# Editing a nanobody against a putative SirA-like protein

The target is a putative SirA-like domain-containing protein from Alphaproteobacteria: MSDDAFLDITADHCPMTFVKVKLKLESLPPGSVLQVRLSDGEPLHNVPRSLLEQGFELVSPPAEDGTGAYLLSARRA

The starting nanobody, numbered sequentially rather than by an antibody scheme: QVQLQESGGGLVQPGGSLRLSCAASGTIDDFNPLGWYRQAPGKERELVASIILTYMTNYAESVEGRFTISRDNVKNTLYLQMNSLKPEDTAMYYCRDAVTRSWGQGTQVTVSS

Folding the sequences together gives this model.
């Protein structure tokens, strides 16, 4: 249902990367899934870690999108 | 900088099994996405499997149900258990840490009757 929810943070740096993801998830209905596009490097470590620490769910691990960036999906519980 | 070294490749008949290992020279954070990639002759390198947090896994459709990625944090080693091997699985296999952008040197897997 909410597979169209999308946020691109490839131009952002930690901690703003997670802050934007959290704010976007909280703007969606409960149970919504957000697809996040992020750069390799530190965001691939920090964003999944912060999501889990804050009680969100990782729906899938980060995966390459073919452009050098990565996609992950997270759910608001 | 942590270095990665693949091993366990070899020649195997169709239907056979191999277990690949990727030894890291130091500790890798559980949140670093680790992955196995392969490159067959004339093809681009492709993701085979990835893992985060020792349990959250993703597989290429062509290997799902046949390959299993796992990680041993005590040994700092990433594994790929490859079962029901097919000639199409023939490739050089590489491990990667996407956070540090590190690659291994590769280990050759050849599946041929």

All structures and outcomes here are computed predictions, untested by experiment.

## M56->Q / T57->V

Each candidate is built on and compared with the baseline, the best design so far, which is initially the starting nanobody. In the binder's CDR2, M56 lies against target L58, S60 and P61, while T57 only grazes P61.

The candidate ranks worse and is dropped. It has no reliable modelled pose from which to read contacts. Polar glutamine may suit this largely nonpolar patch less well than methionine, but the two edits cannot be separated.

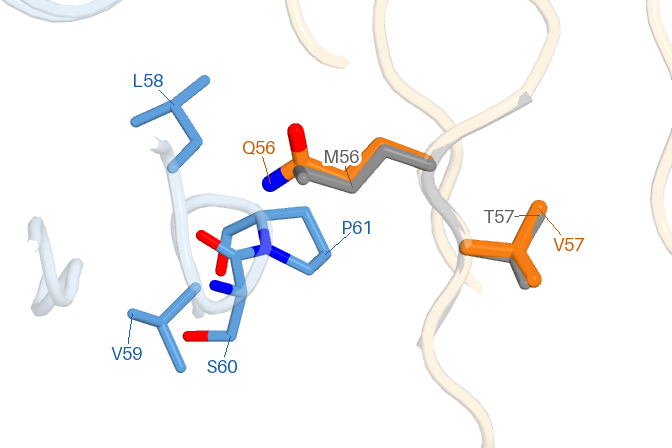
M56->Q / T57->V overlaid on the baseline pose near target L58, S60 and P61, with old side chains gray, new ones orange and target residues blue. Only one of the repeated predictions is pictured each time, with dashes for its possible hydrogen bonds; a bond that most other predictions lack is treated as absent in the text.

## P33->I / S50->N / T57->I

Binder P33, in CDR1, rests on target L44. In CDR2, S50 brushes target P61 and P62, and T57 brushes P61.

Predicted affinity falls, so the baseline stands. The binding mode becomes uncertain. Proline restricts the backbone, and replacing it could loosen CDR1, although either CDR2 edit could also be responsible.

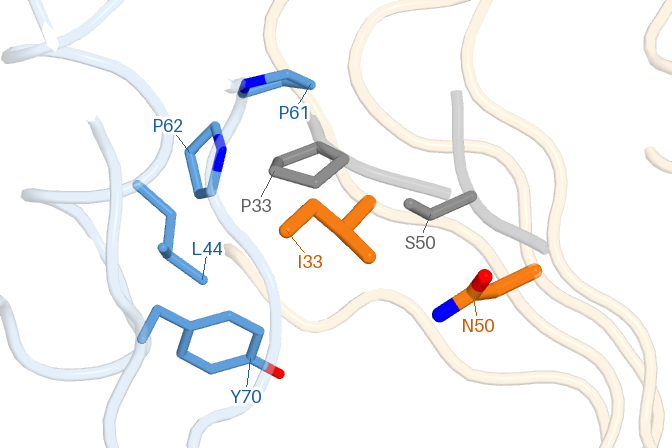
P33->I and S50->N near target L44, P61, P62 and Y70.

## D29->G / F31->M / T57->L

Binder D29 touches and hydrogen-bonds to target H45, and F31 covers H45, P48, R49 and L52 on the same helix. Binder T57 makes only marginal contact with target P61.

The result is a predicted loss, and the edits are discarded. With no dependable pose, one can only suspect that removing both a hydrogen-bonding side chain and an aromatic ring weakens CDR1's hold on the helix.

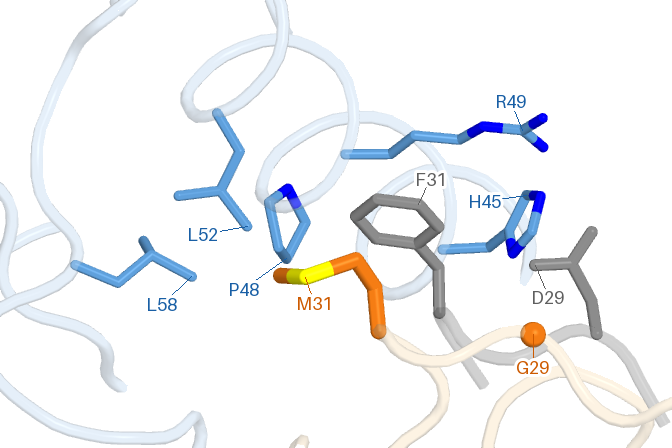
F31->M and D29->G beside target H45, P48, R49 and L52.

## S50->A / N58->S / R101->K

Binder S50 skims target P61 and P62, and N58 leans on P61. In CDR3, R101 lies against target D40 and forms a salt bridge with it.

The modelled interface deteriorates, leaving no trustworthy pose, and the baseline is retained. Lysine keeps the charge but lacks arginine's flat group for pairing with a carboxylate. That may matter, as may the smaller CDR2 side chains.

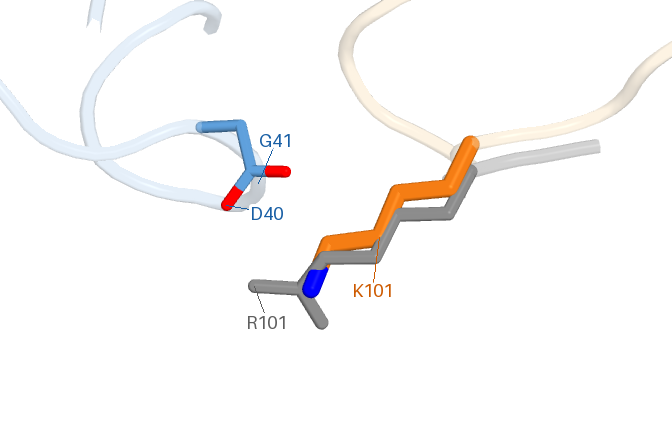
R101->K next to target D40 and G41.

## F31->Y

This edit adds a hydroxyl to the binder ring that covers target H45, P48, R49 and L52.

Predicted affinity is about unchanged, and F31 stays. Tyrosine keeps the contacts with R49 and L52 but loses those with H45 and P48. The site appears to tolerate a second kind of aromatic ring without rewarding the hydroxyl.

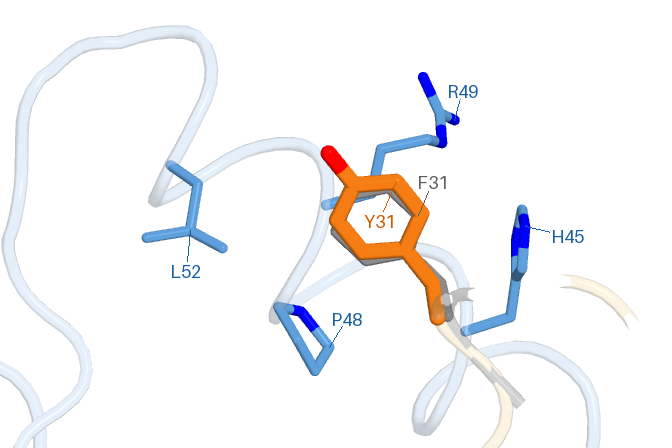
F31->Y against target H45, P48, R49 and L52.

## T57->W / A98->V

Binder T57 sits at the fringe of target P61. In CDR3, A98 touches target Y70 and makes a backbone-to-backbone hydrogen bond with G41.

This pair ranks worse and is set aside, with its placement on the target unresolved. Valine branches right beside the backbone and might disturb the bond to G41, or the bulky tryptophan might disrupt CDR2.

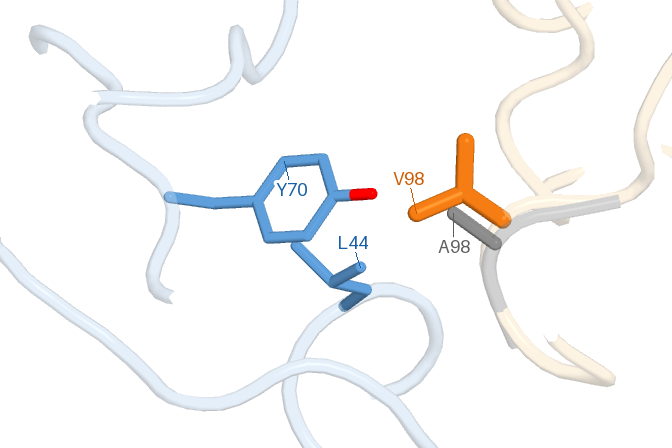
A98->V overlaid on the baseline pose near target L44 and Y70.

## D29->S

Binder D29 carries a negative charge, and both touches and hydrogen-bonds to target H45.

The ranking holds about level, so the baseline keeps D29. Serine preserves the hydrogen bond while losing the close packing. This suggests that a small polar group is enough here and the charge is dispensable.

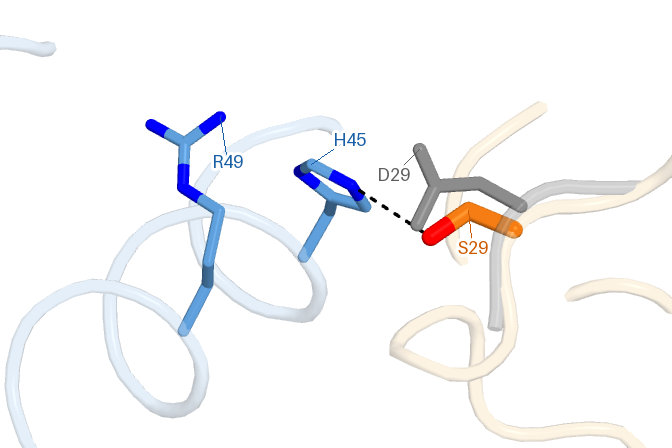
D29->S near target H45 and R49.

## D29->P / N58->F

Binder D29 is the hydrogen-bond partner of target H45, and binder N58 contacts target P61.

Predicted affinity drops, and neither edit is kept. No clear pose emerges. Proline's side chain cannot supply the bond that aspartate and serine both make, and phenylalanine may be too large beside P61. Either could explain the result.

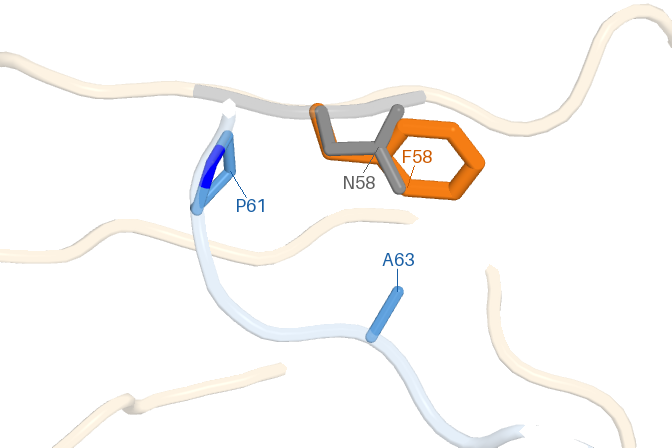
N58->F overlaid on the baseline pose beside target P61 and A63.

## D29->K / M56->V

The first edit reverses the binder's charge next to target H45. The second shortens the side chain lying across target L58, S60 and P61.

A predicted loss leaves the baseline in place, and the candidate's pose is unreliable. Lysine might be repelled by nearby target R49, while valine may lack methionine's reach.

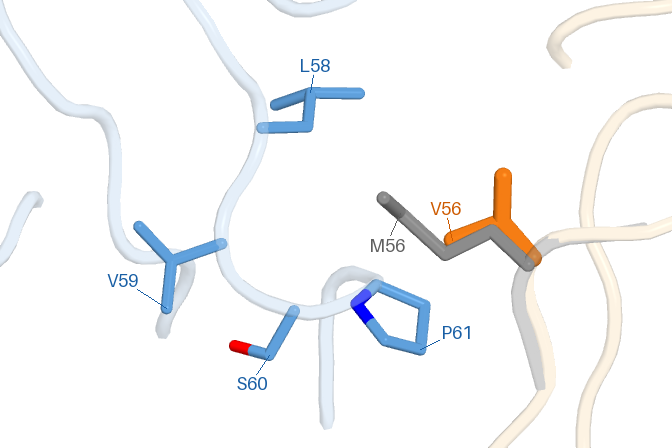
M56->V overlaid on the baseline pose near target L58, S60 and P61.

## F31->K / L53->E / R101->N

Binder F31 covers the target helix from H45 to L52, binder L53 just reaches target L52, and R101 pairs with target D40.

The candidate ranks worse and goes no further. Its contacts cannot be read with confidence, but the chemistry offers several suspects: two hydrophobic side chains become charged, and neutral asparagine cannot form the salt bridge.

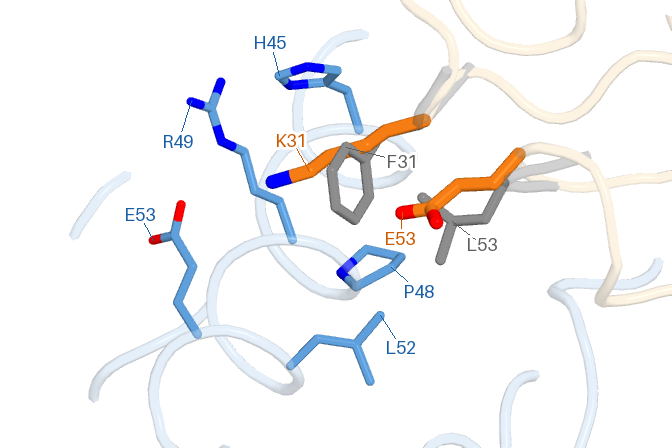
F31->K and L53->E overlaid on the baseline pose near target H45, P48, R49, L52 and E53.

## R96->K / A98->V / V99->L

All three edits fall in CDR3. Binder R96 forms a salt bridge with target D40 and a hydrogen bond with Y70. A98 touches Y70 and bonds to the G41 backbone, while V99 nestles against target G41, L44 and H45.

The modelled interface deteriorates, and the baseline is unchanged. No convincing pose remains. Although the edits are chemically conservative, together they may upset a loop whose polar bonds need precise geometry.

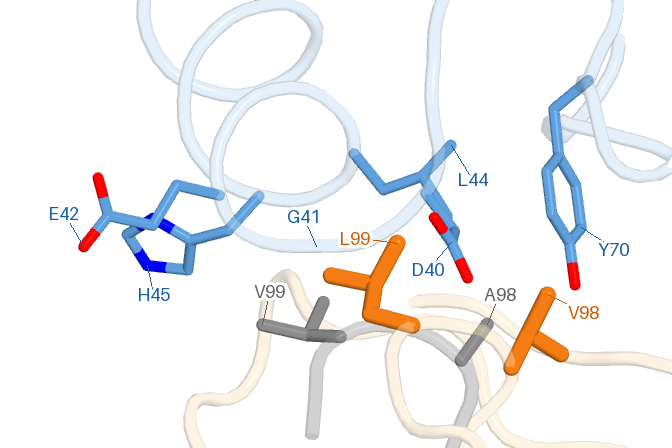
V99->L and A98->V overlaid on the baseline pose near target G41, L44, H45 and Y70.

## V99->H

Binder V99 presents a small hydrophobic side chain to target G41, L44 and H45.

Predicted affinity rises, and this candidate becomes the baseline. Histidine keeps G41 and H45 and trades L44 for E42, an acidic neighbour that may suit its polar ring. Elsewhere, binder N58 gains a hydrogen bond to the target P62 backbone, while binder I52 loses P61 and A98 loses Y70. The benefit could therefore come partly from a shift across the interface.

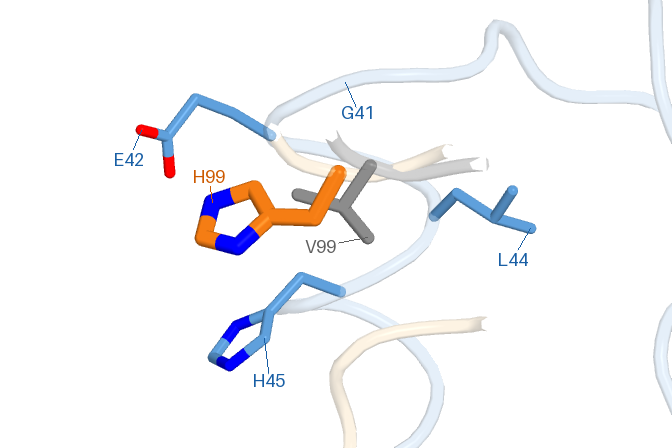
V99->H among target G41, E42, L44 and H45.

## M56->W

Binder M56 lays a slender, flexible chain over target L58, S60 and P61.

The predicted loss is large, so methionine stays. The variant cannot be placed reliably, and this time a single edit is responsible. Tryptophan is also hydrophobic, which suggests that the trouble lies in its bulk and rigidity.

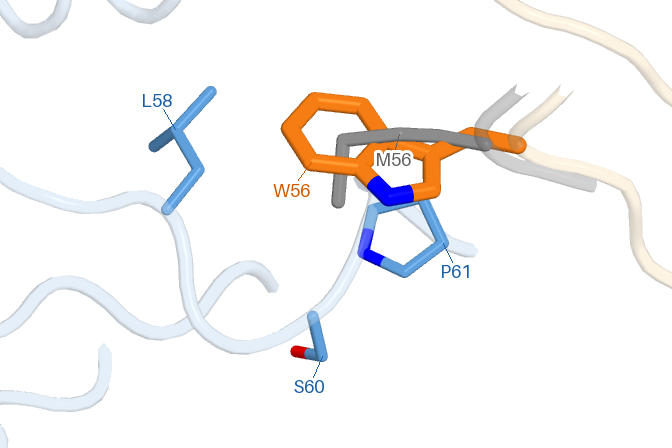
M56->W beside target L58, S60 and P61.

## I52->F / N58->I

In the baseline, binder I52 touches target P48 and P62. Binder N58 contacts target P61 and hydrogen-bonds to the P62 backbone.

The modelled interface improves, and both edits join H99 in the baseline. F52 keeps P48 and P62 and reaches target L58. Binder I58 gives up the hydrogen bond but sits against P61 and A63, and binder H99 gains a hydrogen bond to target E42. Fuller coverage of a nonpolar, proline-rich surface is a plausible cause, though neither edit is tested alone.

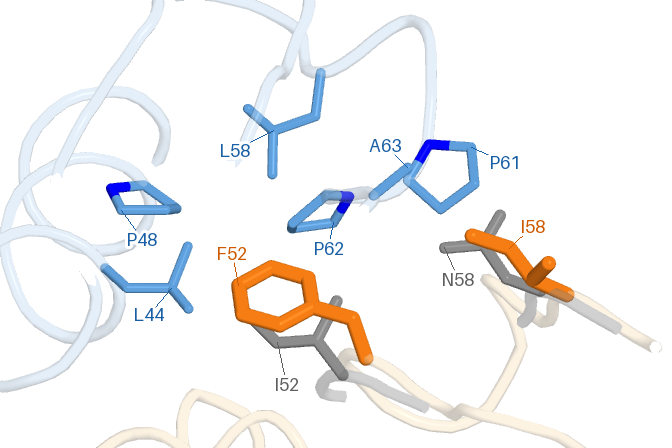
I52->F / N58->I near target P48, L58, P61, P62 and A63.

## A98->P / H99->V / T100->S

Binder A98 holds the backbone bond to target G41. H99 touches target G41, E42 and H45 and hydrogen-bonds to E42, while T100 has no persistent target contact.

A predicted gain carries all three edits forward. P98 preserves the G41 bond and meets target L44 and Y70. The restored V99 contacts L44 and H45, and S100 remains off the interface. Binder F52 picks up target P61, while R101 loses a hydrogen bond to the D40 backbone.

Proline may brace the loop and fill space in a way that valine at position 98 does not. Its share of the gain is unknown, and this result does not show that valine beats histidine at position 99.

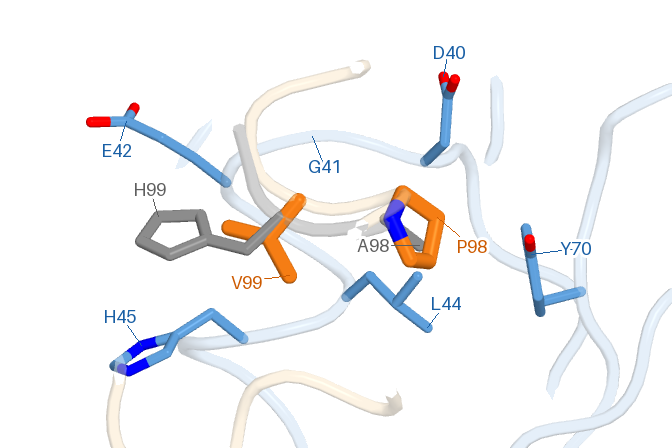
H99->V and A98->P near target G41, E42, L44, H45 and Y70.

## M56->Q / I58->L

Binder M56 now touches target S60 and P61, and binder I58 touches target P61 and A63.

Predicted affinity falls, so both edits are rejected. Q56 keeps P61 but loses S60, while the new leucine retains isoleucine's partners. The lost contact points tentatively to glutamine, though leucine's different branching could also matter.

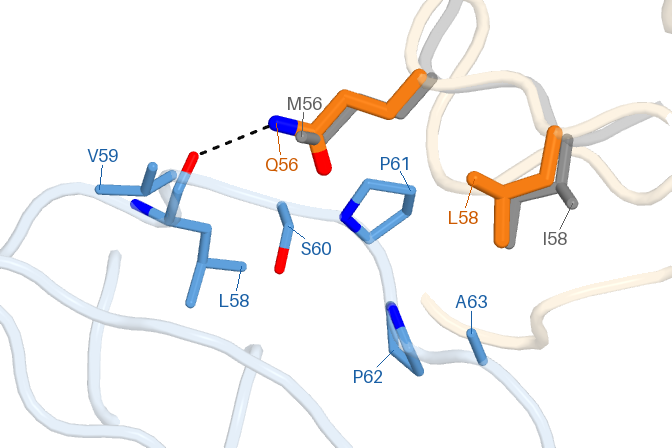
M56->Q / I58->L along the target stretch from L58 to A63.

## The final design

The best design carries I52->F / N58->I / A98->P / T100->S, with position 99 back at valine. It ranks far better than the start, although confidence in its modelled interface is only moderate.

Final sequence: QVQLQESGGGLVQPGGSLRLSCAASGTIDDFNPLGWYRQAPGKERELVASIFLTYMTIYAESVEGRFTISRDNVKNTLYLQMNSLKPEDTAMYYCRDPVSRSWGQGTQVTVSS

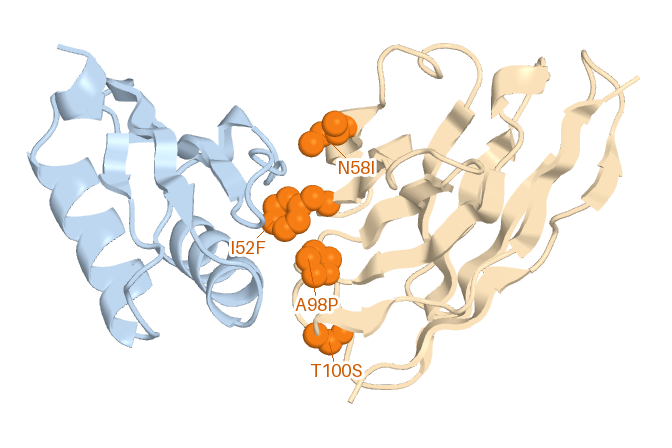
The whole complex, with the target pale blue, the binder pale orange and side chains that differ from the start as orange spheres.

## What the predictions favor

Along the target's H45 to L52 helix, the predictions favor an aromatic residue at binder position 31 and a small hydrogen-bonding one at 29. Binder P33, P98 and V99 gather around target L44, with P98 keeping the backbone bond to G41. Histidine also works at position 99.

Around target P48 and L58 to A63, the favored set is hydrophobic: aromatic F52, flexible M56 and branched I58. The polar anchors of the best model are binder R96 and R101, paired with target D40, and framework Y37, which hydrogen-bonds to target E64 and is never edited.

The clearest thing to avoid is tryptophan at binder position 56. Other replacements of M56, replacement of P33 or either arginine, a nonaromatic residue at 31, valine at 98 and edits to T57 all accompany predicted losses. These occur only in combination, so each is a weaker warning.